The target is an HTH cro/C1-type domain-containing protein from Micrococcales: MNEQEQVRLLRERAGLTQRQLAERSGVAQPNIAAYERGSRRPSSKMLERLASAARPRPSVALAAQRSAVEELLRKHHANSARVFGSVARGTDRPGSDLDLLVAFDAAASLFDIAGLGQDLEHLLGVEVDIVSEGGLRPKHARILDEAVPL

The starting design is a 71-residue minibinder: MSREEEFRRRFYEAAREILRKYYSPERVRRMLGDGDELEAGLRLRALGGFVDREAARELQRRYREIEEELR

Co-folded model of the target and the binder:
Amino acid sequence: MNEQEQVRLLRERAGLTQRQLAERSGVAQPNIAAYERGSRRPSSKMLERLASAARPRPSVALAAQRSAVEELLRKHHANSARVFGSVARGTDRPGSDLDLLVAFDAAASLFDIAGLGQDLEHLLGVEVDIVSEGGLRPKHARILDEAVPL
Amino acid sequence: MSREEEFRRRFYEAAREILRKYYSPERVRRMLGDGDELEAGLRLRALGGFVDREAARELQRRYREIEEELR
Repeated sequence: MNEQEQVRLLRERAGLTQRQLAERSGVAQPNIAAYERGSRRPSSKMLERLASAARPRPSVALAAQRSAVEELLRKHHANSARVFGSVARGTDRPGSDLDLLVAFDAAASLFDIAGLGQDLEHLLGVEVDIVSEGGLRPKHARILDEAVPL
Repeated sequence: MSREEEFRRRFYEAAREILRKYYSPERVRRMLGDGDELEAGLRLRALGGFVDREAARELQRRYREIEEELR
């Protein structure tokens, strides 16, 4: 996939117009149009900037895909999940991670911790950080205090 | 060896290496077993229901890398 297809694809997957991507990224709309036409080549830093700005807010992605998220939790032996971090505080932005506190059942394995995170990233288009409830220590008390149900 | 079996084997080896950064060799051996117990050794019950947050991030990264390598 060439760079011009990369920029158009990341924008279209996020459901954004060129203007909306410009507003989110701080990149002038004519530059975005030039990238998509192939008349200007974005640097790797520019691609990262555009990709970060084109990510949905994790809270929005989660709400839009609620039933699919619940199916992935079942697939990976997760009894429940709560959000913490920016989503729990209501301060998540495009490019924010989705932080999940997950209660795994006894059938779960390390494959489920790693695989759930990966499957959710594919589903939601955001980076996902999985924390097992069984892995919390007293120094992590803030996570428990702020965590809220999906 | 099937692709799924190769994935599990490579992830098990990576998990052993990652967990040794966070736990003693003796604890890692007890948690993961001798290979013939792959699924039992990787269960959260064998890990005491605990995985360090940084270890979990490394495991997720390695899972993704192996998945891509075996595509």

The site on the target has a hydrophobic patch around L110, F111 and A114, with F104 and A108 nearby. It also has an acidic side, including E121 and D129, and an edge around G135 and R137. The binder meets the patch with helix 1, a loop and helix 3, while its helix 4 faces the acidic side.

All structures here are modelled, and every effect on binding is an estimate that no experiment has checked. Each variant is built on the best design so far, which I call the reference, and compared with it. Mutations are always in the binder.

## Variant 1: F11L, R45M, F50M

In the starting design, F11 rests on target L110, F111 and A114, R45 hydrogen-bonds to the backbone of target A106, and F50 lies against target G135. The combination is predicted to be severely damaging, and the binder can no longer be placed reliably. Leucine may cover the patch less well than a phenyl ring, though any of the three mutations could be responsible.

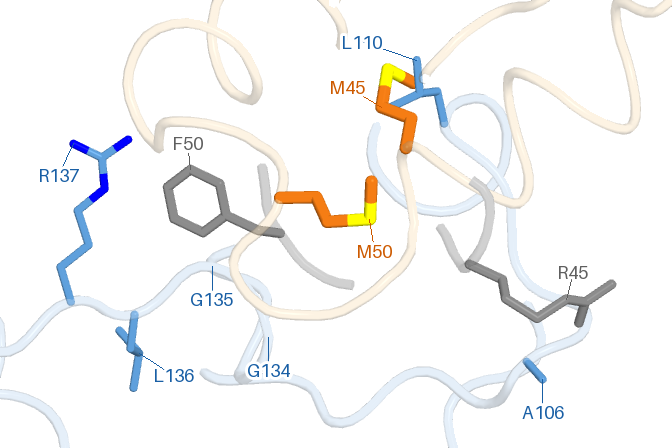
F50M and R45M are overlaid on the earlier pose, with old side chains gray, new ones orange, and target residues including A106 and G135 blue. Throughout, dashed lines are the polar contacts of just the one model drawn; the description keeps to bonds found in a majority of the models.

## Variant 2: R45L, R53K

R45 supplies the hydrogen bond to target A106, while R53 forms a salt bridge with target D129 and leans on V131. This variant is inferior by the score, and its binding mode is uncertain. Leucine has no side-chain donor, and lysine keeps the charge but lacks arginine's reach and broad hydrogen-bonding head, so either change might matter.

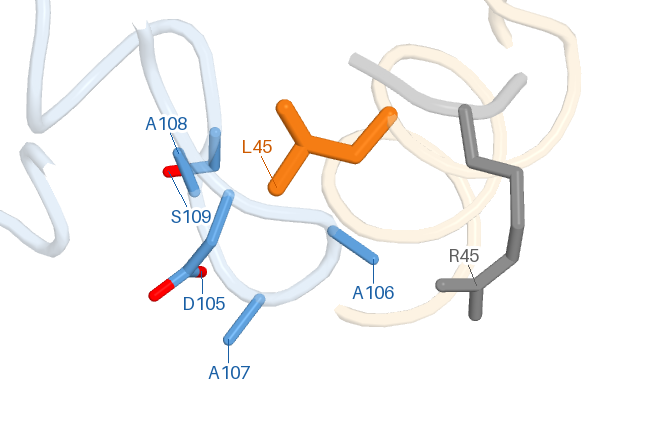
R45L is laid onto the earlier pose beside target residues D105 to S109.

## Variant 3: L42I, R57A, Y63M

L42 shares a backbone hydrogen bond with target L110 and contacts L110 and F111. R57 pairs with target D129, and Y63 covers target A114, G115 and Q118. By the model, this variant is much less likely to bind. No dependable pose emerges, perhaps because it removes a charge and an aromatic ring while also reshaping the loop contact.

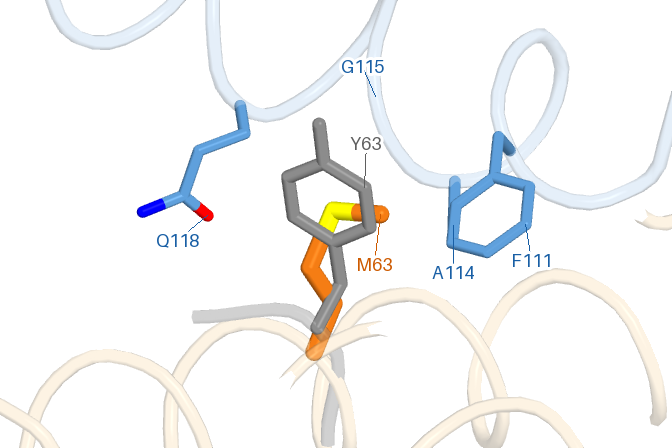
Y63M is shown with target F111, A114, G115 and Q118.

## Variant 4: L44F, F50T, L59V

L44 sits against target F104 and A108, F50 meets target G135, and L59 grazes target L110 and A114. Together these mutations are expected to hurt. The placement is too uncertain to read contacts from, but phenylalanine may be too bulky at 44, and the smaller side chains at 50 and 59 could leave gaps.

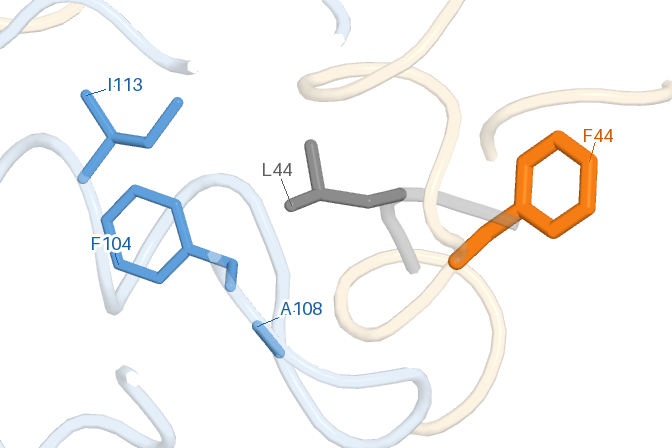
L44F appears next to target F104, A108 and I113.

## Variant 5: L38P, G48E

Neither L38, in a loop, nor G48, in helix 3, has a consistent contact with the target. The pair is predicted to be advantageous, and both mutations enter the reference. The new residues make no lasting contact either, so contacts do not explain the gain. Proline might stiffen the loop, and glutamate generally suits a helix better than glycine.

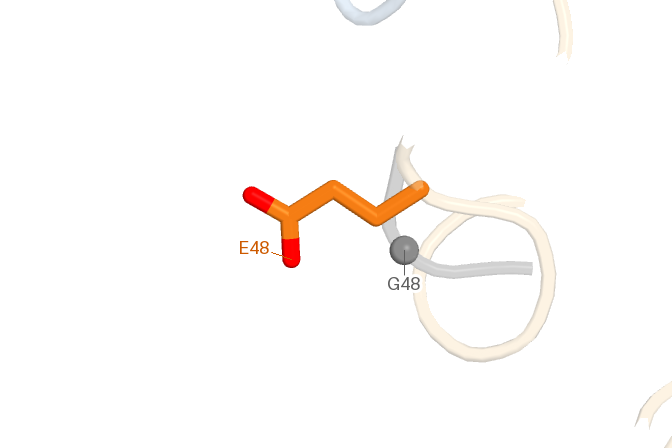
G48E is shown with no target residue close enough to draw.

## Variant 6: G49E, Q60R

In the new reference, G49 only brushes target G134, G135 and R137. Q60 hydrogen-bonds to target E121 and to the backbones of G117 and V128. The modelled interface deteriorates, even though E49 gains a salt bridge with target R137 and R60 gains one with E121.

The cost may lie elsewhere: F11 loses target A114, and R53 loses its packing against target F84 and V131. New charge pairs need not make up for a poorer fit.

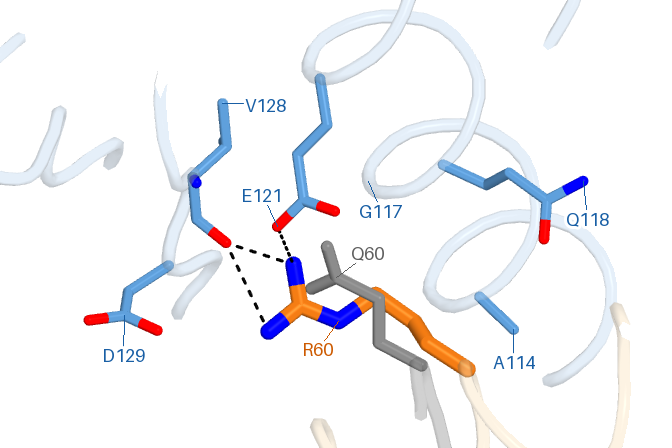
Q60R is drawn among target residues including G117, E121 and V128.

## Variant 7: L44F, R64N

L44 now nestles among target F104, A108, S109 and I113, with a backbone hydrogen bond to A108. R64 lies on target Q118 and pairs with E121. This variant is far inferior by the score and has no trustworthy pose. Asparagine cannot keep the salt bridge, and a second setback with L44F fits crowding at 44, although neither effect is isolated.

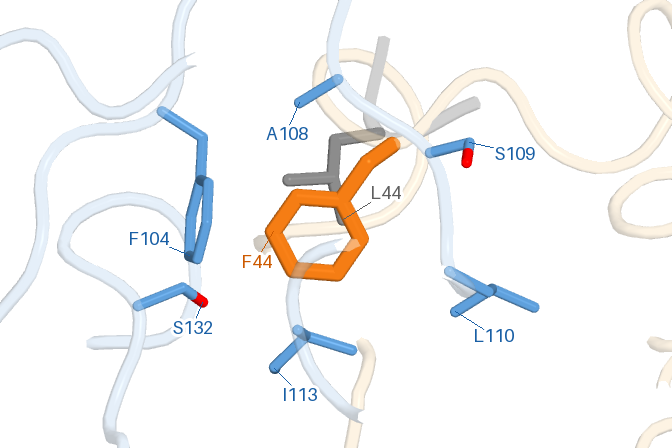
L44F is shown with nearby target residues, including F104, A108, S109 and I113.

## Variant 8: F11T, Y63I, R64S

F11 covers the target's hydrophobic patch, Y63 lies along target A114, G115 and Q118, and R64 bridges to target E121. Replacing all three is expected to hurt badly. The model finds no convincing arrangement, plausibly because smaller side chains weaken the contacts of helix 1 and helix 4 at once.

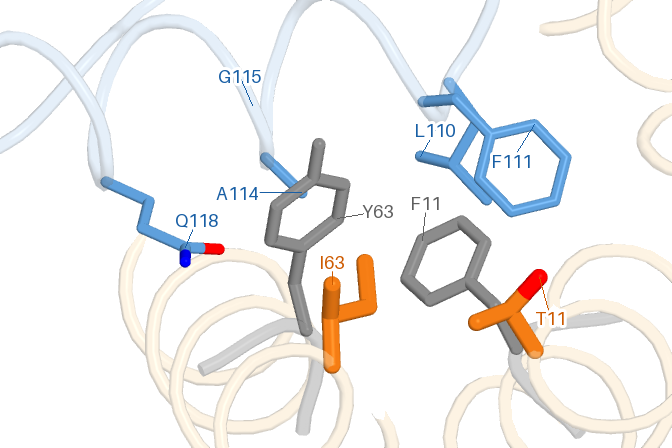
Y63I and F11T are shown against target L110, F111, A114, G115 and Q118.

## Variant 9: L44M, R53K, Y63F

L44 fills the space by target F104 and I113. R53 pairs with target D99 and D129 and contacts F84 and V131, while Y63 covers target A114, G115 and Q118. The set is predicted to be damaging.

M44 keeps only target A108 and S109, and K53 keeps only the D99 salt bridge. F63 retains the tyrosine's contacts and adds target F111, while R57 picks up target E127. The losses at 44 and 53 therefore look the likelier cause, conservative as those mutations seem.

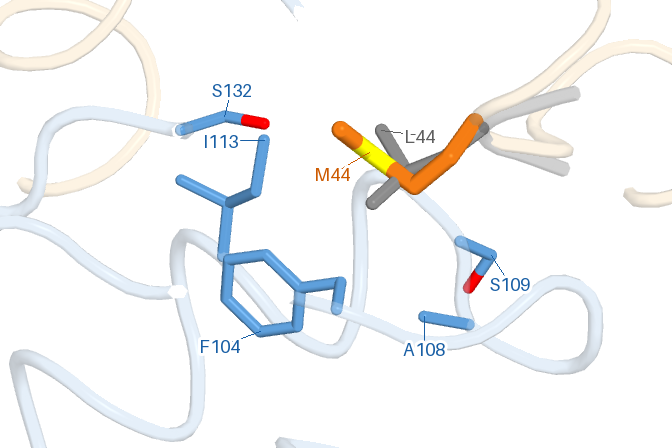
L44M appears with target F104, A108, S109, I113 and S132.

## Variant 10: A15H, R45E

A15 makes glancing contact with target L110, as does R45 with target A106. The modelled interface deteriorates sharply, leaving the binder's position unresolved. Such light contacts explain little. Histidine may be too large or polar beside L110, or the charge reversal may be unfavorable near an acidic target surface.

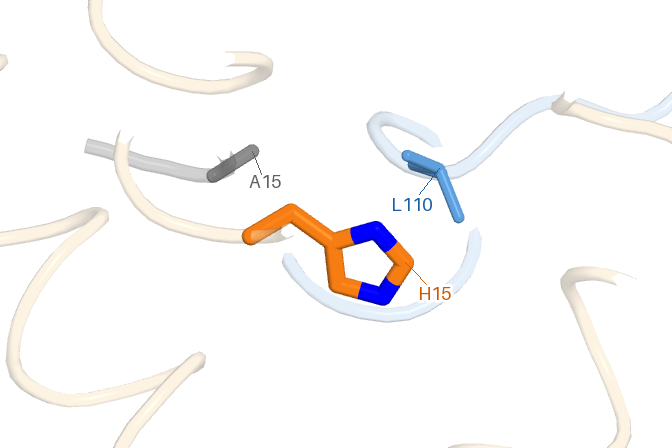
A15H is shown beside target L110.

## Variant 11: F11K, L44F, L47Y

F11 and L47 both press on target L110, with F11 also reaching F111 and A114, and L44 sits by target F104 and I113. The model makes this variant far less likely to bind and gives it no reliable placement. Lysine would put a charge on the hydrophobic patch, and two larger rings could overcrowd the face of helix 3.

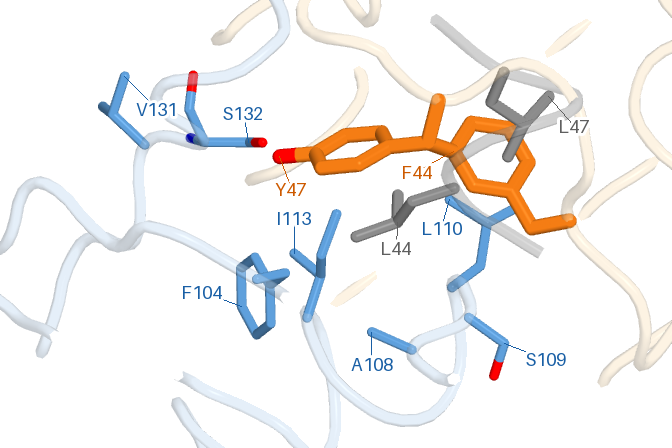
L44F and L47Y are overlaid on the earlier pose near target F104, L110, I113 and V131.

## Variant 12: L42T, R57H

L42 holds target L110 through a backbone hydrogen bond and rests on L110 and F111, while R57 forms a salt bridge with target D129. The result is inferior by the score. T42 preserves the backbone bond but loses the packing, and H57 offers D129 a hydrogen bond in place of the salt bridge. Each appears to do only part of its predecessor's job.

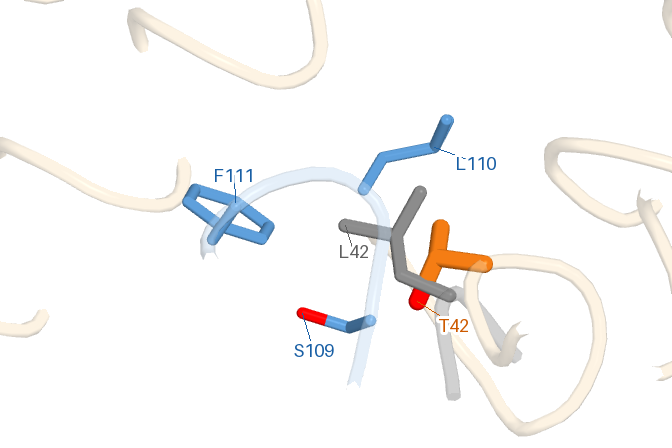
L42T is drawn with target S109, L110 and F111.

## Variant 13: F11M, R45K, Q60D

F11 spans target L110, F111 and A114, R45 skims target A106, and Q60 hydrogen-bonds to target G117, E121 and V128. These mutations are expected to hurt.

The binder shifts: M11 touches only target F111, D60 only Q118, and K45 nothing consistently. Binder F7, R8 and L42 all lose target F111, and new contacts, including salt bridges to target R137 and D97, apparently do not compensate. Losing the ring at 11, or bringing an acid near target E121, could drive the shift.

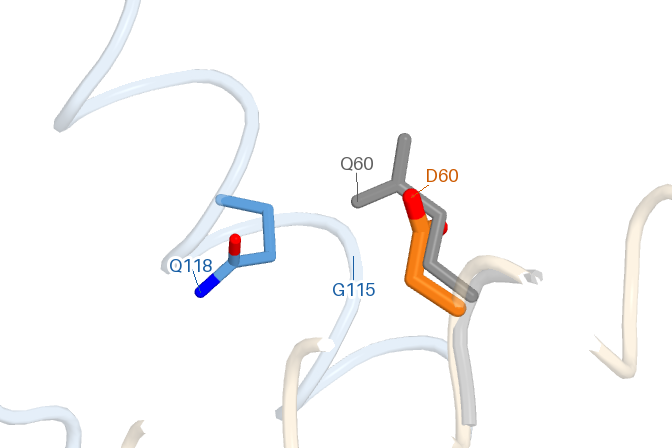
Q60D is shown with target G115 and Q118, with the old binder laid onto the new pose.

## Variant 14: D36E, Q60E

D36 is a loop residue with no persistent target contact, whereas Q60 bonds to target E121 and the nearby backbone. The pair is predicted to be highly damaging, and no clear binding mode remains. Q60E is the stronger suspect, since glutamate keeps glutamine's shape but loses its side-chain hydrogen-bond donor and would repel E121.

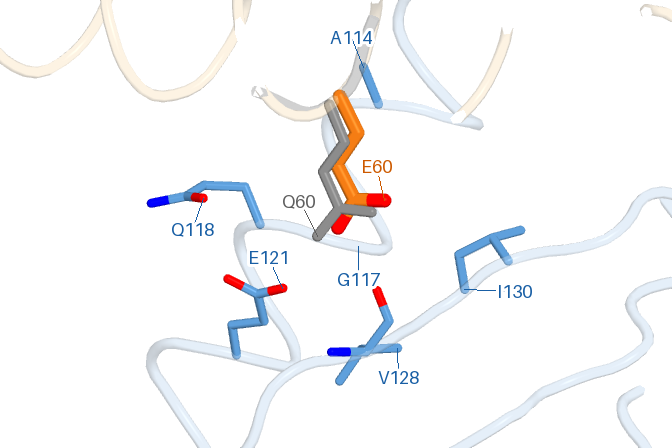
Q60E is overlaid on the earlier pose near target G117, Q118, E121 and V128.

## Variant 15: F11S, A56V

F11 sits on target L110, F111 and A114, and A56 just reaches target I113 and I130. By the score this variant is greatly inferior, with no dependable pose. Serine probably leaves the patch uncovered, and valine may add crowding. Every variant that replaces F11 has fared worse, though always with other mutations present.

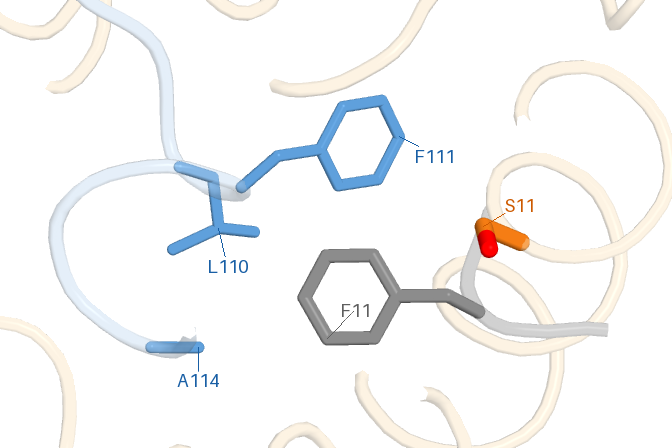
F11S is shown against target L110, F111 and A114.

## Variant 16: M31L, R43S, Q60K

M31 has no regular target contact, R43 lightly touches target A107 to S109, and Q60 hydrogen-bonds to target G117, E121 and V128. The modelled interface improves, and all three mutations carry forward.

K60 forms salt bridges with target E121 and E127, lies along G117 and Q118, and keeps the bond to the V128 backbone. L31 and S43 add no contacts, so lysine is the likeliest contributor, though it is not tested alone. Arginine in variant 6 paired with E121 but not E127, and came with G49E, so positive charge by itself may not be enough.

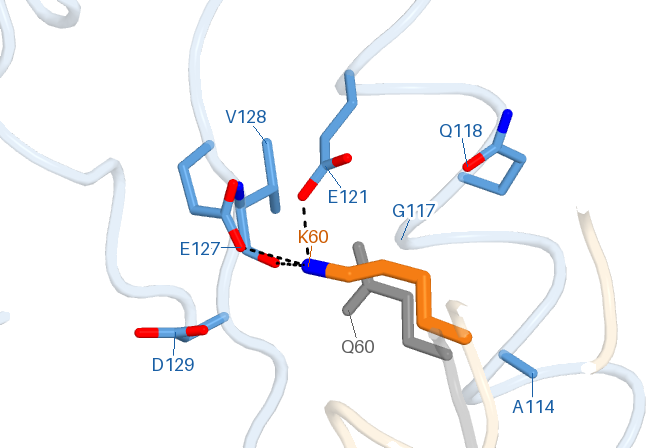
Q60K appears among target residues including G117, Q118, E121, E127 and V128.

## Variant 17: A15V, G49K

A15 is at the fringe of target L110, and G49 grazes target S132, G134 and G135. This pair is predicted to be strongly advantageous and becomes part of the reference.

V15 now packs against L110, and K49 makes a backbone hydrogen bond with target R137. Binder E48 gains a hydrogen bond to target S132 and contact with G135, which F50 gives up, and R57 settles onto target D129. Valine plausibly fills a small gap while the change at 49 reseats helix 3, but their shares cannot be separated.

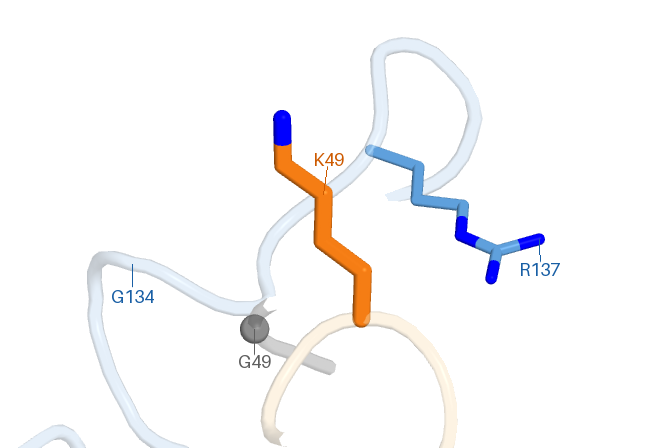
G49K is shown with target G134 and R137, with the old binder laid onto the new pose.

## The resulting design

Variant 17 is the best overall: MSREEEFRRRFYEAVREILRKYYSPERVRRLLGDGDEPEAGLSLRALEKFVDREAARELKRRYREIEEELR

It carries A15V, M31L, L38P, R43S, G48E, G49K and Q60K. It is far superior to the starting design by the score, and its interface is modelled with confidence.

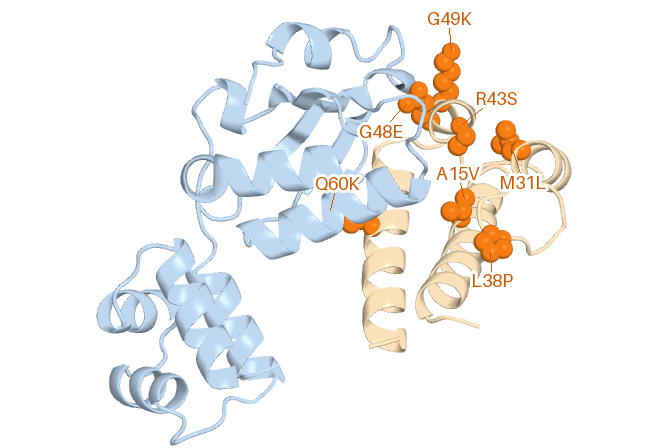
The whole final complex has the target in pale blue and the binder in pale orange, with side chains that differ from the start as orange spheres.

## What this target wants

The predictions favor close hydrophobic cover of target L110 and F111, with phenylalanine at binder positions 7 and 11, valine at 15, and leucine at 42 and 47. Leucine also suits 44, beside target F104, and the backbones of 42 and 44 should stay placed to hydrogen-bond with target L110 and A108. An aromatic ring at 63 covers target A114, G115 and Q118.

On the acidic side, they favor particular basic residues: R53 for target D99 and D129, R57 for D129, K60 for E121 and E127, and R64 for E121. Binder E48 and K49 engage the target edge from S132 to R137.

They argue against an acid at 60, small or charged residues at 11, a bulky ring at 44, and shortening the arginines at 53, 57 and 64. Because every variant combines mutations, these preferences are inferred from patterns across the models.